# Designing a nanobody against a bacterial thioredoxin

The target is a thioredoxin from Lentisphaerae bacterium ADurb.Bin242, possibly one domain of the full protein. Thioredoxins are small redox proteins that typically exchange disulfides through a pair of cysteines.

Target sequence: MSLQNKITVIKFTRKNCGPCRTLEWILEGIENSLPGVEFIHFDAEENPEKTEKYEVRSVPLILIESNGEVLRHLSGIISREKLLRTIGEVISESGT

Starting nanobody: DVQLVESGGGLVQAGGSLGLSCAASGTDVSDYVLGWYRQAPGKQREMVATSLDADWTKYADSAKGRFTISRDNAKNTVYLQMNSLKPEDTAVYYCNYIKKGSDTYDDEYWGQGTQVTVSS

Structure prediction before any mutation:
Amino acid sequence: MSLQNKITVIKFTRKNCGPCRTLEWILEGIENSLPGVEFIHFDAEENPEKTEKYEVRSVPLILIESNGEVLRHLSGIISREKLLRTIGEVISESGT
Amino acid sequence: DVQLVESGGGLVQAGGSLGLSCAASGTDVSDYVLGWYRQAPGKQREMVATSLDADWTKYADSAKGRFTISRDNAKNTVYLQMNSLKPEDTAVYYCNYIKKGSDTYDDEYWGQGTQVTVSS
Repeated sequence: MSLQNKITVIKFTRKNCGPCRTLEWILEGIENSLPGVEFIHFDAEENPEKTEKYEVRSVPLILIESNGEVLRHLSGIISREKLLRTIGEVISESGT
Repeated sequence: DVQLVESGGGLVQAGGSLGLSCAASGTDVSDYVLGWYRQAPGKQREMVATSLDADWTKYADSAKGRFTISRDNAKNTVYLQMNSLKPEDTAVYYCNYIKKGSDTYDDEYWGQGTQVTVSS
């Protein structure tokens, strides 16, 4: 799990963001369904260097990385099922 | 331009039921995450129920088992059926539409609110 193909899900949000609030509610507890996947959350306004590095232009944004390489961008509100399916695709494409 | 109109609020005795509806104009509700919020006097607005699509809904703990959100895409309408009402359900109820794939506030819409009062 923490070996060669480390999968990281990065979520960018900001304060006073209705869609961000709704996405967080939709995704509440999703990390419990995916032990071994790292979940990281940045407030884009509090983390300008991360926001610039990942070229975040709007929030909410979910990035999925394999070994530090961003393979997927998911903008706006998405379902739990779409997120889980996309993570599965990344795991498969990473040859694990 | 999206406009939302809630209806169905009113006064009801504890233990009773009430159905809310929220009709949208200027859009196709199938493109939206639909929700109901409420705000009691002196409290922050809180999420009550959310419908992402026909197959995914979520309820606040305070509403679970008593409230049911549903949608009728053909009528551009979201509903909230409230059963076993309690005085603490007294609030102004708002419908909320957020465009799927949206990442800005400008794609979020609110109704004017409808008062629900539950007497003991």

The site spans the target's R14–T22 stretch, helix residues W25 and I26, the S58–P60 loop and the S75–E81 segment. Numbering is sequential along each chain rather than following an antibody scheme.

All structures and binding outcomes here are computed, not measured. Each round is compared with the parent sequence, the best design up to that point.

## Round 1: I98G + E108D

In the nanobody's CDR3 loop, I98 rests against target P19, T22 and I77, while E108 grazes G18 and P19. What happens when both are shortened?

Prediction: Binding is reduced, and no reliable pose emerges. Lost packing or a shorter acidic reach could be responsible, but the pair cannot be separated.

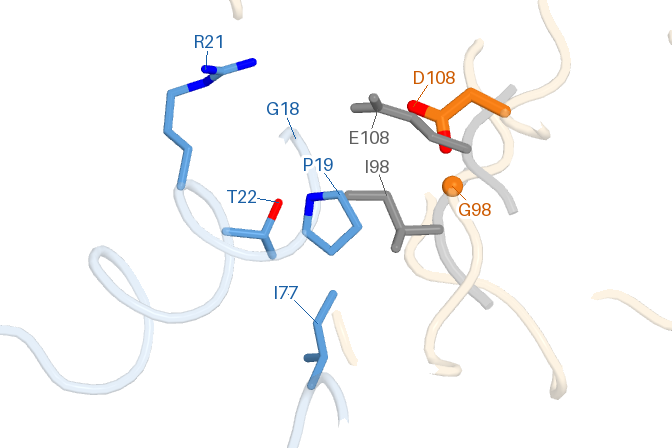
I98G + E108D near target P19, T22 and I77, with old side chains gray, new ones orange and target residues blue. Here and below, any dashes link polar atoms that lie close in one sampled model; the text follows the consensus of the predictions, so the two can differ.

## Round 2: K58L + Y105R

K58 in CDR2 lies against target W25, hydrogen-bonds to its backbone and forms a salt bridge with E28. Y105 in CDR3 contacts target R14, C17 and P19. How do leucine and arginine fare in their places?

Prediction: The pair is expected to reduce affinity, and its placement is uncertain. Leucine cannot make lysine's polar bonds, and arginine may be repelled by R14; either could matter.

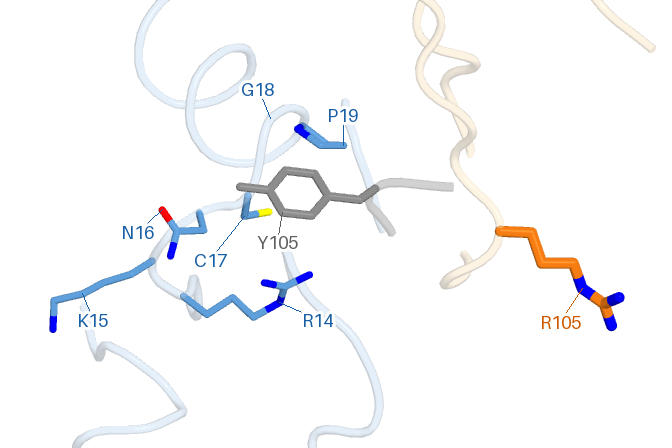
Y105R beside target R14, C17 and P19, with the variant laid onto the earlier pose.

## Round 3: E108G

Binder E108 only brushes target G18 and P19. What does removing its side chain do?

Prediction: The substitution is deleterious and leaves no dependable pose. Such light contact explains little, though the acid may complement nearby target R21 or support the loop's shape.

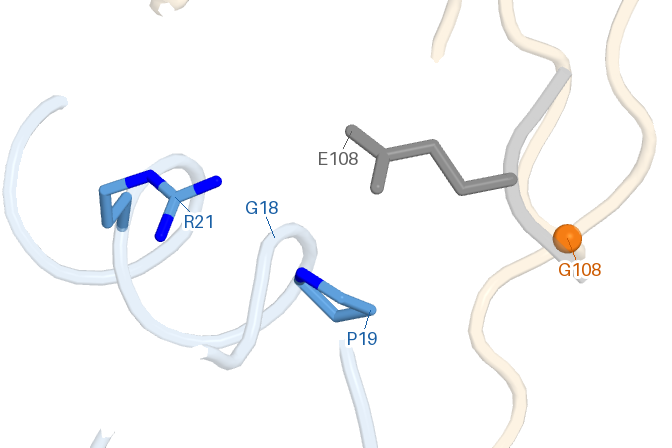
E108G near target G18, P19 and R21.

## Round 4: Y105A

The ring of binder Y105 lies against target R14, C17 and P19. What follows from trimming it to a methyl group?

Prediction: Binding is improved, and Y105A enters the parent sequence. A105 makes no consistent target contact, so the ring may have been obstructing a better fit of CDR3.

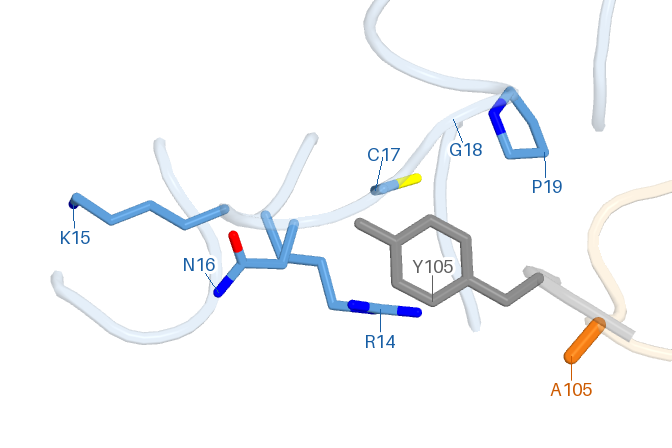
Y105A beside target R14, C17 and P19.

## Round 5: E108P

Binder E108 still sits at the edge of target G18 and P19. How does a rigid proline compare?

Prediction: Binding is greatly reduced, with no trustworthy pose. Proline removes the charge and restricts the backbone, which may compound the cost of losing glutamate.

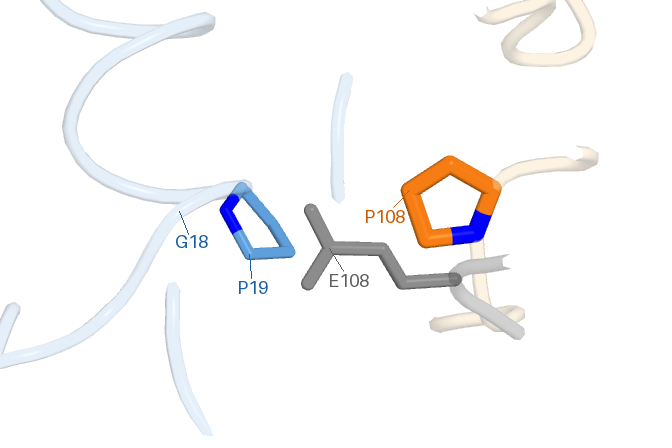
E108P near target G18 and P19.

## Round 6: S102L

S102 in CDR3 skims target S75, G76 and I77. What is the effect of a larger, hydrophobic side chain?

Prediction: S102L is expected to reduce affinity. The pose is unresolved, but the position may need a small or hydrogen-bonding residue.

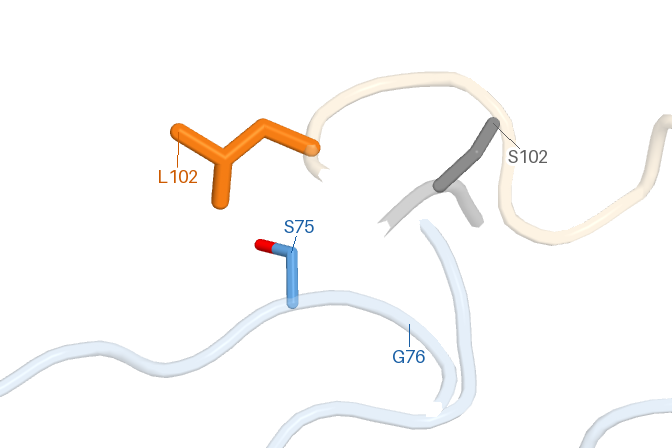
S102L near target S75 and G76.

## Round 7: I98E + S102R

Binder I98 now contacts target P19 and I77, and S102 lightly meets S75–I77. What if both become charged?

Prediction: The combination is strongly deleterious and yields no credible pose. An acid against nonpolar residues and a bulky arginine are both plausible causes.

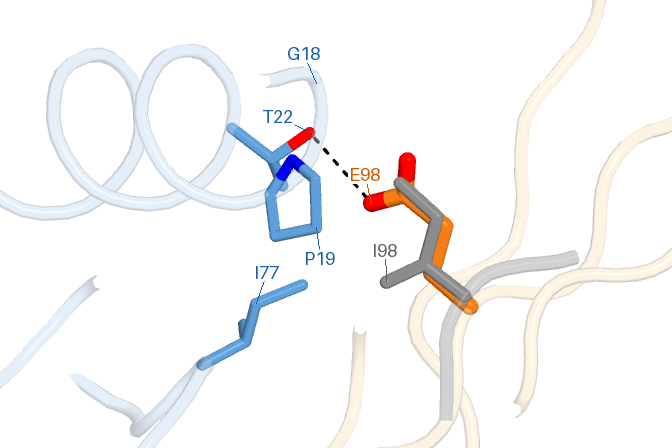
I98E near target P19, T22 and I77.

## Round 8: I98T

Binder I98 again starts against target P19 and I77. What does threonine, also branched but smaller and more polar, do here?

Prediction: I98T is expected to enhance affinity and is carried forward. T98 keeps the P19 contact, and the pose shifts. Binder K100 takes over from G101 in the backbone hydrogen bond with target I77, and T50 and K58 gain hydrogen bonds to W25, while L52 leaves I26 and W56 leaves W25. A compact branched residue may allow this reseating while preserving some packing.

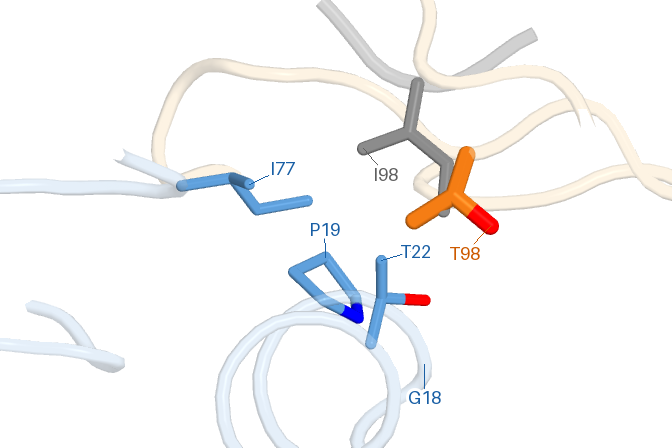
I98T near target P19, T22 and I77.

## Round 9: K100M + G101T

In CDR3, K100 bonds to target I77 through the backbone, and G101 barely reaches G76. How does the loop respond to methionine and threonine?

Prediction: Binding is improved, and both substitutions join the parent sequence. M100 keeps the backbone bond and adds packing on I77, while T101 lightly touches target P19, S58–P60, S75 and G76. Binder L52 gains contact with I77 and I78, and W56 with S79. Lost are the V33 contact with target T22, the T50 hydrogen bond to W25 and the K58 salt bridge to E28. Better nonpolar packing may outweigh these losses, though neither substitution can be credited alone.

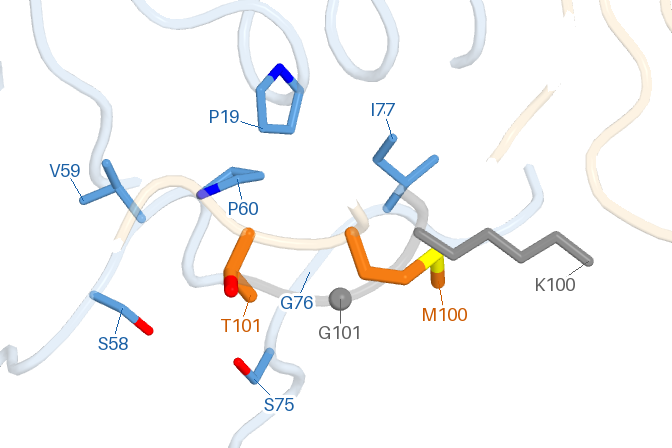
K100M + G101T beside target P19, S58–P60 and S75–I77.

## Round 10: Y59H + S102R

Y59 in CDR2 grazes target W25. Binder S102 now hydrogen-bonds to R14, sits against C17 and P19, and pairs its backbone with V59. What do histidine and arginine bring?

Prediction: Affinity is expected to fall sharply, and the pose cannot be trusted. Arginine could crowd this spot and repel R14, consistent with the earlier setbacks at 102, but Y59H may contribute.

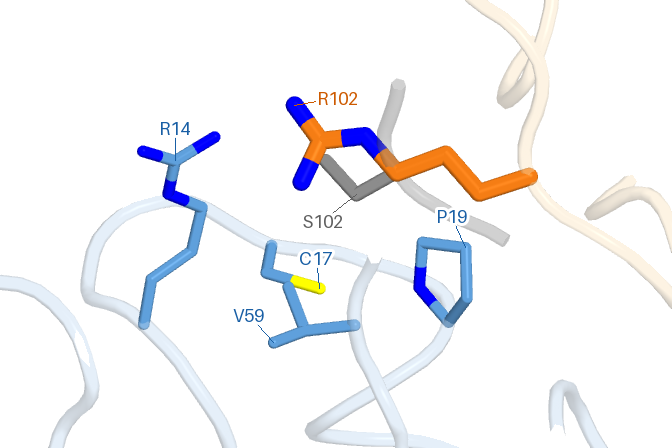
S102R near target R14, C17, P19 and V59.

## Round 11: T101G

Binder T101 makes only light contacts with target P19, S58–P60, S75 and G76. What happens if it reverts to glycine while M100 stays?

Prediction: Binding is greatly reduced. G101 forms a backbone bond with target I77 and K58 regains its E28 salt bridge, but T50 loses its packing on W25 and L52 on I77 and I78. The side chain at 101 therefore seems to help seat the whole binder.

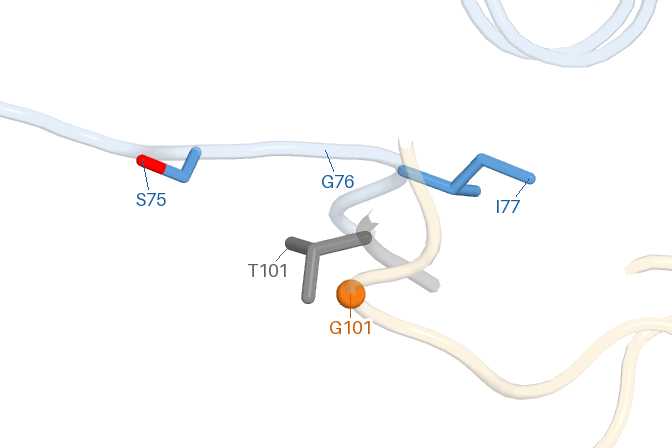
T101G near target S75–I77, with the old binder laid onto the new pose.

## Round 12: K58N

Binder K58 lies on target W25 and hydrogen-bonds to the backbone of W25 and I26, though it sits near the positive R80. How does a shorter, neutral amide perform?

Prediction: K58N is strongly deleterious. N58 hardly reaches I26. Binder Y37 and W110 gain packing on W25, and T98 on T22, but T50 comes off W25 and the Y37 bond to R21 and W56 bond to E81 disappear. Lysine's reach and hydrogen bonding probably outweigh any repulsion from R80.

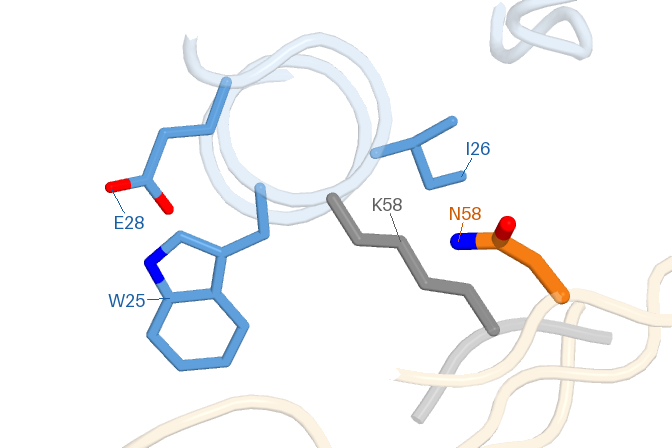
K58N near target W25, I26 and E28.

## Round 13: W56R

W56 in CDR2 covers target I26 and S79 and hydrogen-bonds to E81. What does arginine make of this surface?

Prediction: A large drop in affinity is expected. R56 only brushes S79. Binder Y37 trades its R21 bond for W25 packing, while T50 loses W25 and L52 loses I77. A flexible charged chain apparently cannot replace the broad ring.

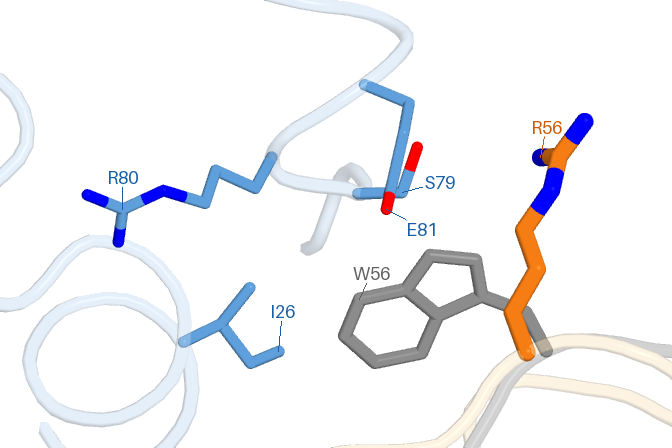
W56R near target I26 and S79–E81.

## Round 14: D103E

D103 in CDR3 makes marginal contact with target S58. What does lengthening the acid by one carbon change?

Prediction: Binding is essentially unchanged, so the parent sequence keeps D103. E103 does settle against S58, but this contact seems to add little.

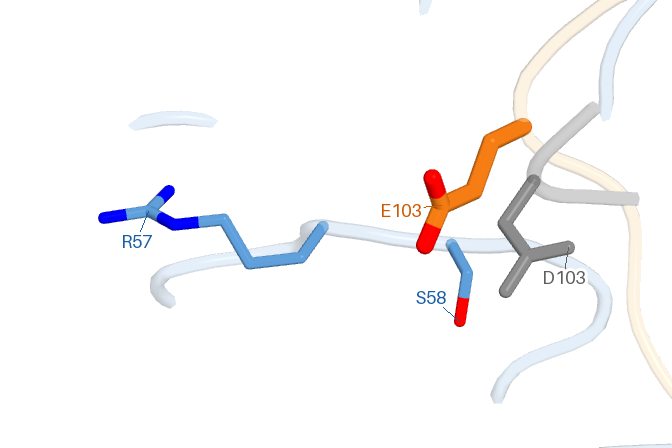
D103E near target R57 and S58.

## Round 15: D107L

D107 in CDR3 forms a salt bridge with target R14, hydrogen-bonds to the G18 backbone and touches P19. How does leucine, similar in shape but nonpolar, compare?

Prediction: Binding is greatly reduced, and no reliable pose is found. Leucine can make neither polar bond, which suggests that the carboxylate anchors the loop.

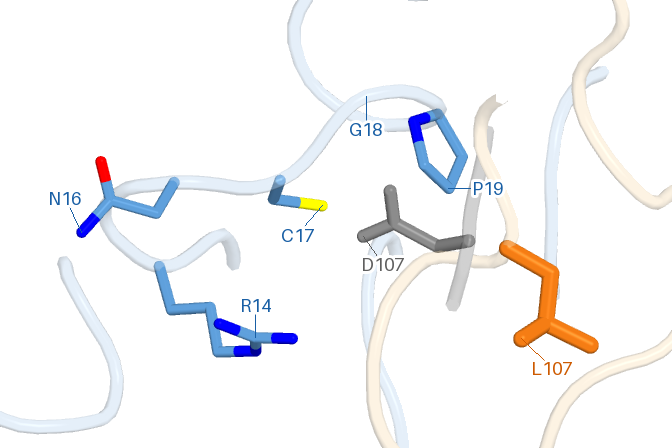
D107L near target R14, G18 and P19, with the variant laid onto the earlier pose.

## Round 16: L52Q

L52 in CDR2 nestles against target I77, I78 and S79. What happens with polar glutamine?

Prediction: The substitution is expected to reduce affinity. Q52 retains only a faint I77 contact, suggesting that this patch prefers a hydrophobic partner.

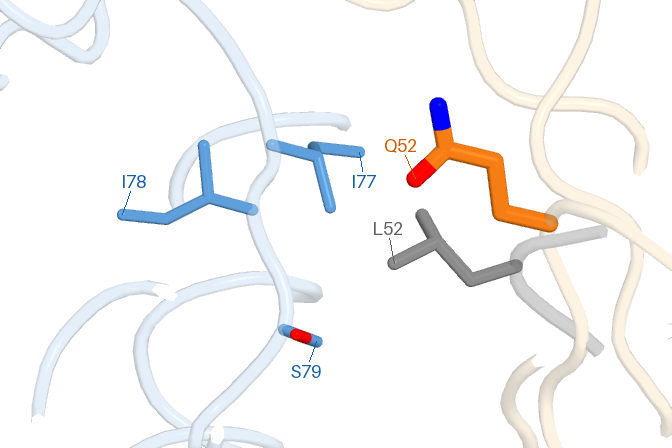
L52Q beside target I77–S79.

## Round 17: W56E + K99I

Binder W56 contacts target I26, S79 and E81, while K99 in CDR3 skims P19 and I77. What results from an acid at the first position and isoleucine at the second?

Prediction: The pair is deleterious. E56 loses the ring's contacts and sits near the like-charged E81, while I99 touches as lightly as lysine did. Binder K58 regains its E28 salt bridge. Losing tryptophan is the likelier cause, given round 13, though K99I is not tested alone.

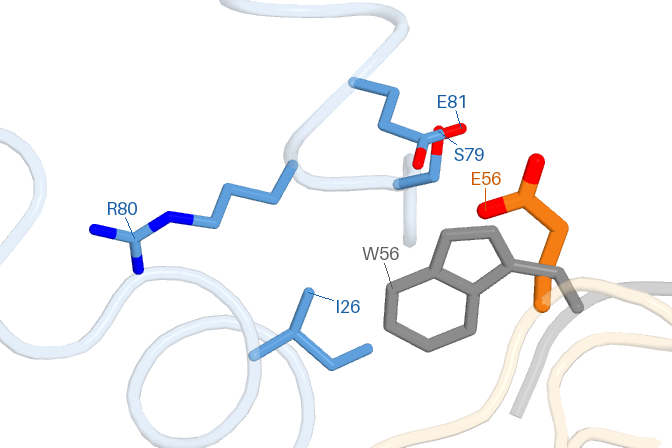
W56E near target I26 and S79–E81.

## Round 18: T101I

Binder T101 lightly meets target P19, S58–P60, S75 and G76. What if its hydroxyl gives way to the extra hydrocarbon of isoleucine?

Prediction: The change is about neutral, and T101 stays. I101 makes the same light contacts. Together with the glycine result, this suggests that a branched side chain matters more than the hydroxyl.

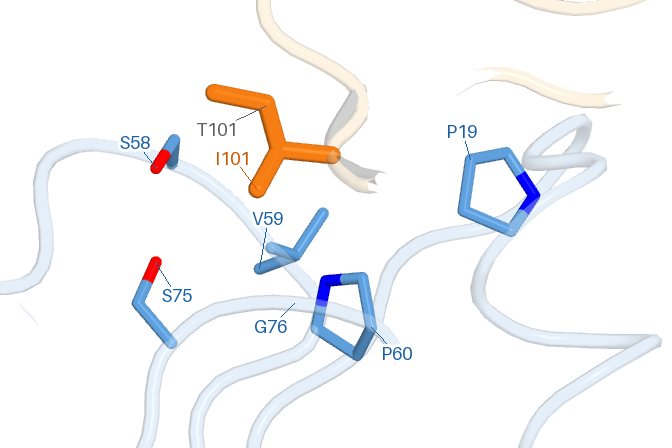
T101I near target P19, S58–P60, S75 and G76.

## The final design

The best design is the parent sequence from round 9, carrying I98T + K100M + G101T + Y105A. Its predicted binding is greatly improved over the start, and its modelled interface is moderately confident.

Final nanobody: DVQLVESGGGLVQAGGSLGLSCAASGTDVSDYVLGWYRQAPGKQREMVATSLDADWTKYADSAKGRFTISRDNAKNTVYLQMNSLKPEDTAVYYCNYTKMTSDTADDEYWGQGTQVTVSS

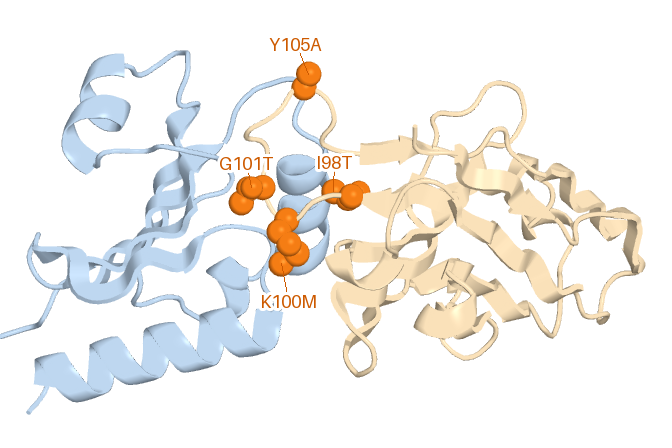
The final complex, with the target pale blue, the binder pale orange and side chains that differ from the start shown as orange spheres.

## What this target wants from a binder

Around target I77–S79, the predictions favor hydrophobic packing from binder V33, L52 and M100, with a backbone bond from 100 to I77. Along the W25 helix, they favor the ring of W56 and the long, hydrogen-bonding K58, supported by T50 and framework M47.

Near target R14–R21, they favor acids: binder D107 pairs with R14 and E108 with R21, which also hydrogen-bonds to framework Y37. The rest of CDR3 does best with compact residues, namely threonine at 98, threonine or isoleucine at 101, serine at 102 and alanine at 105. Either acid serves at 103.

The predictions argue against removing the acids at 107 and 108, placing bulk at 102 or 105, and leaving glycine at 101 alongside M100. They also disfavor a polar residue at 52, a charged one at 56 and a shorter one at 58.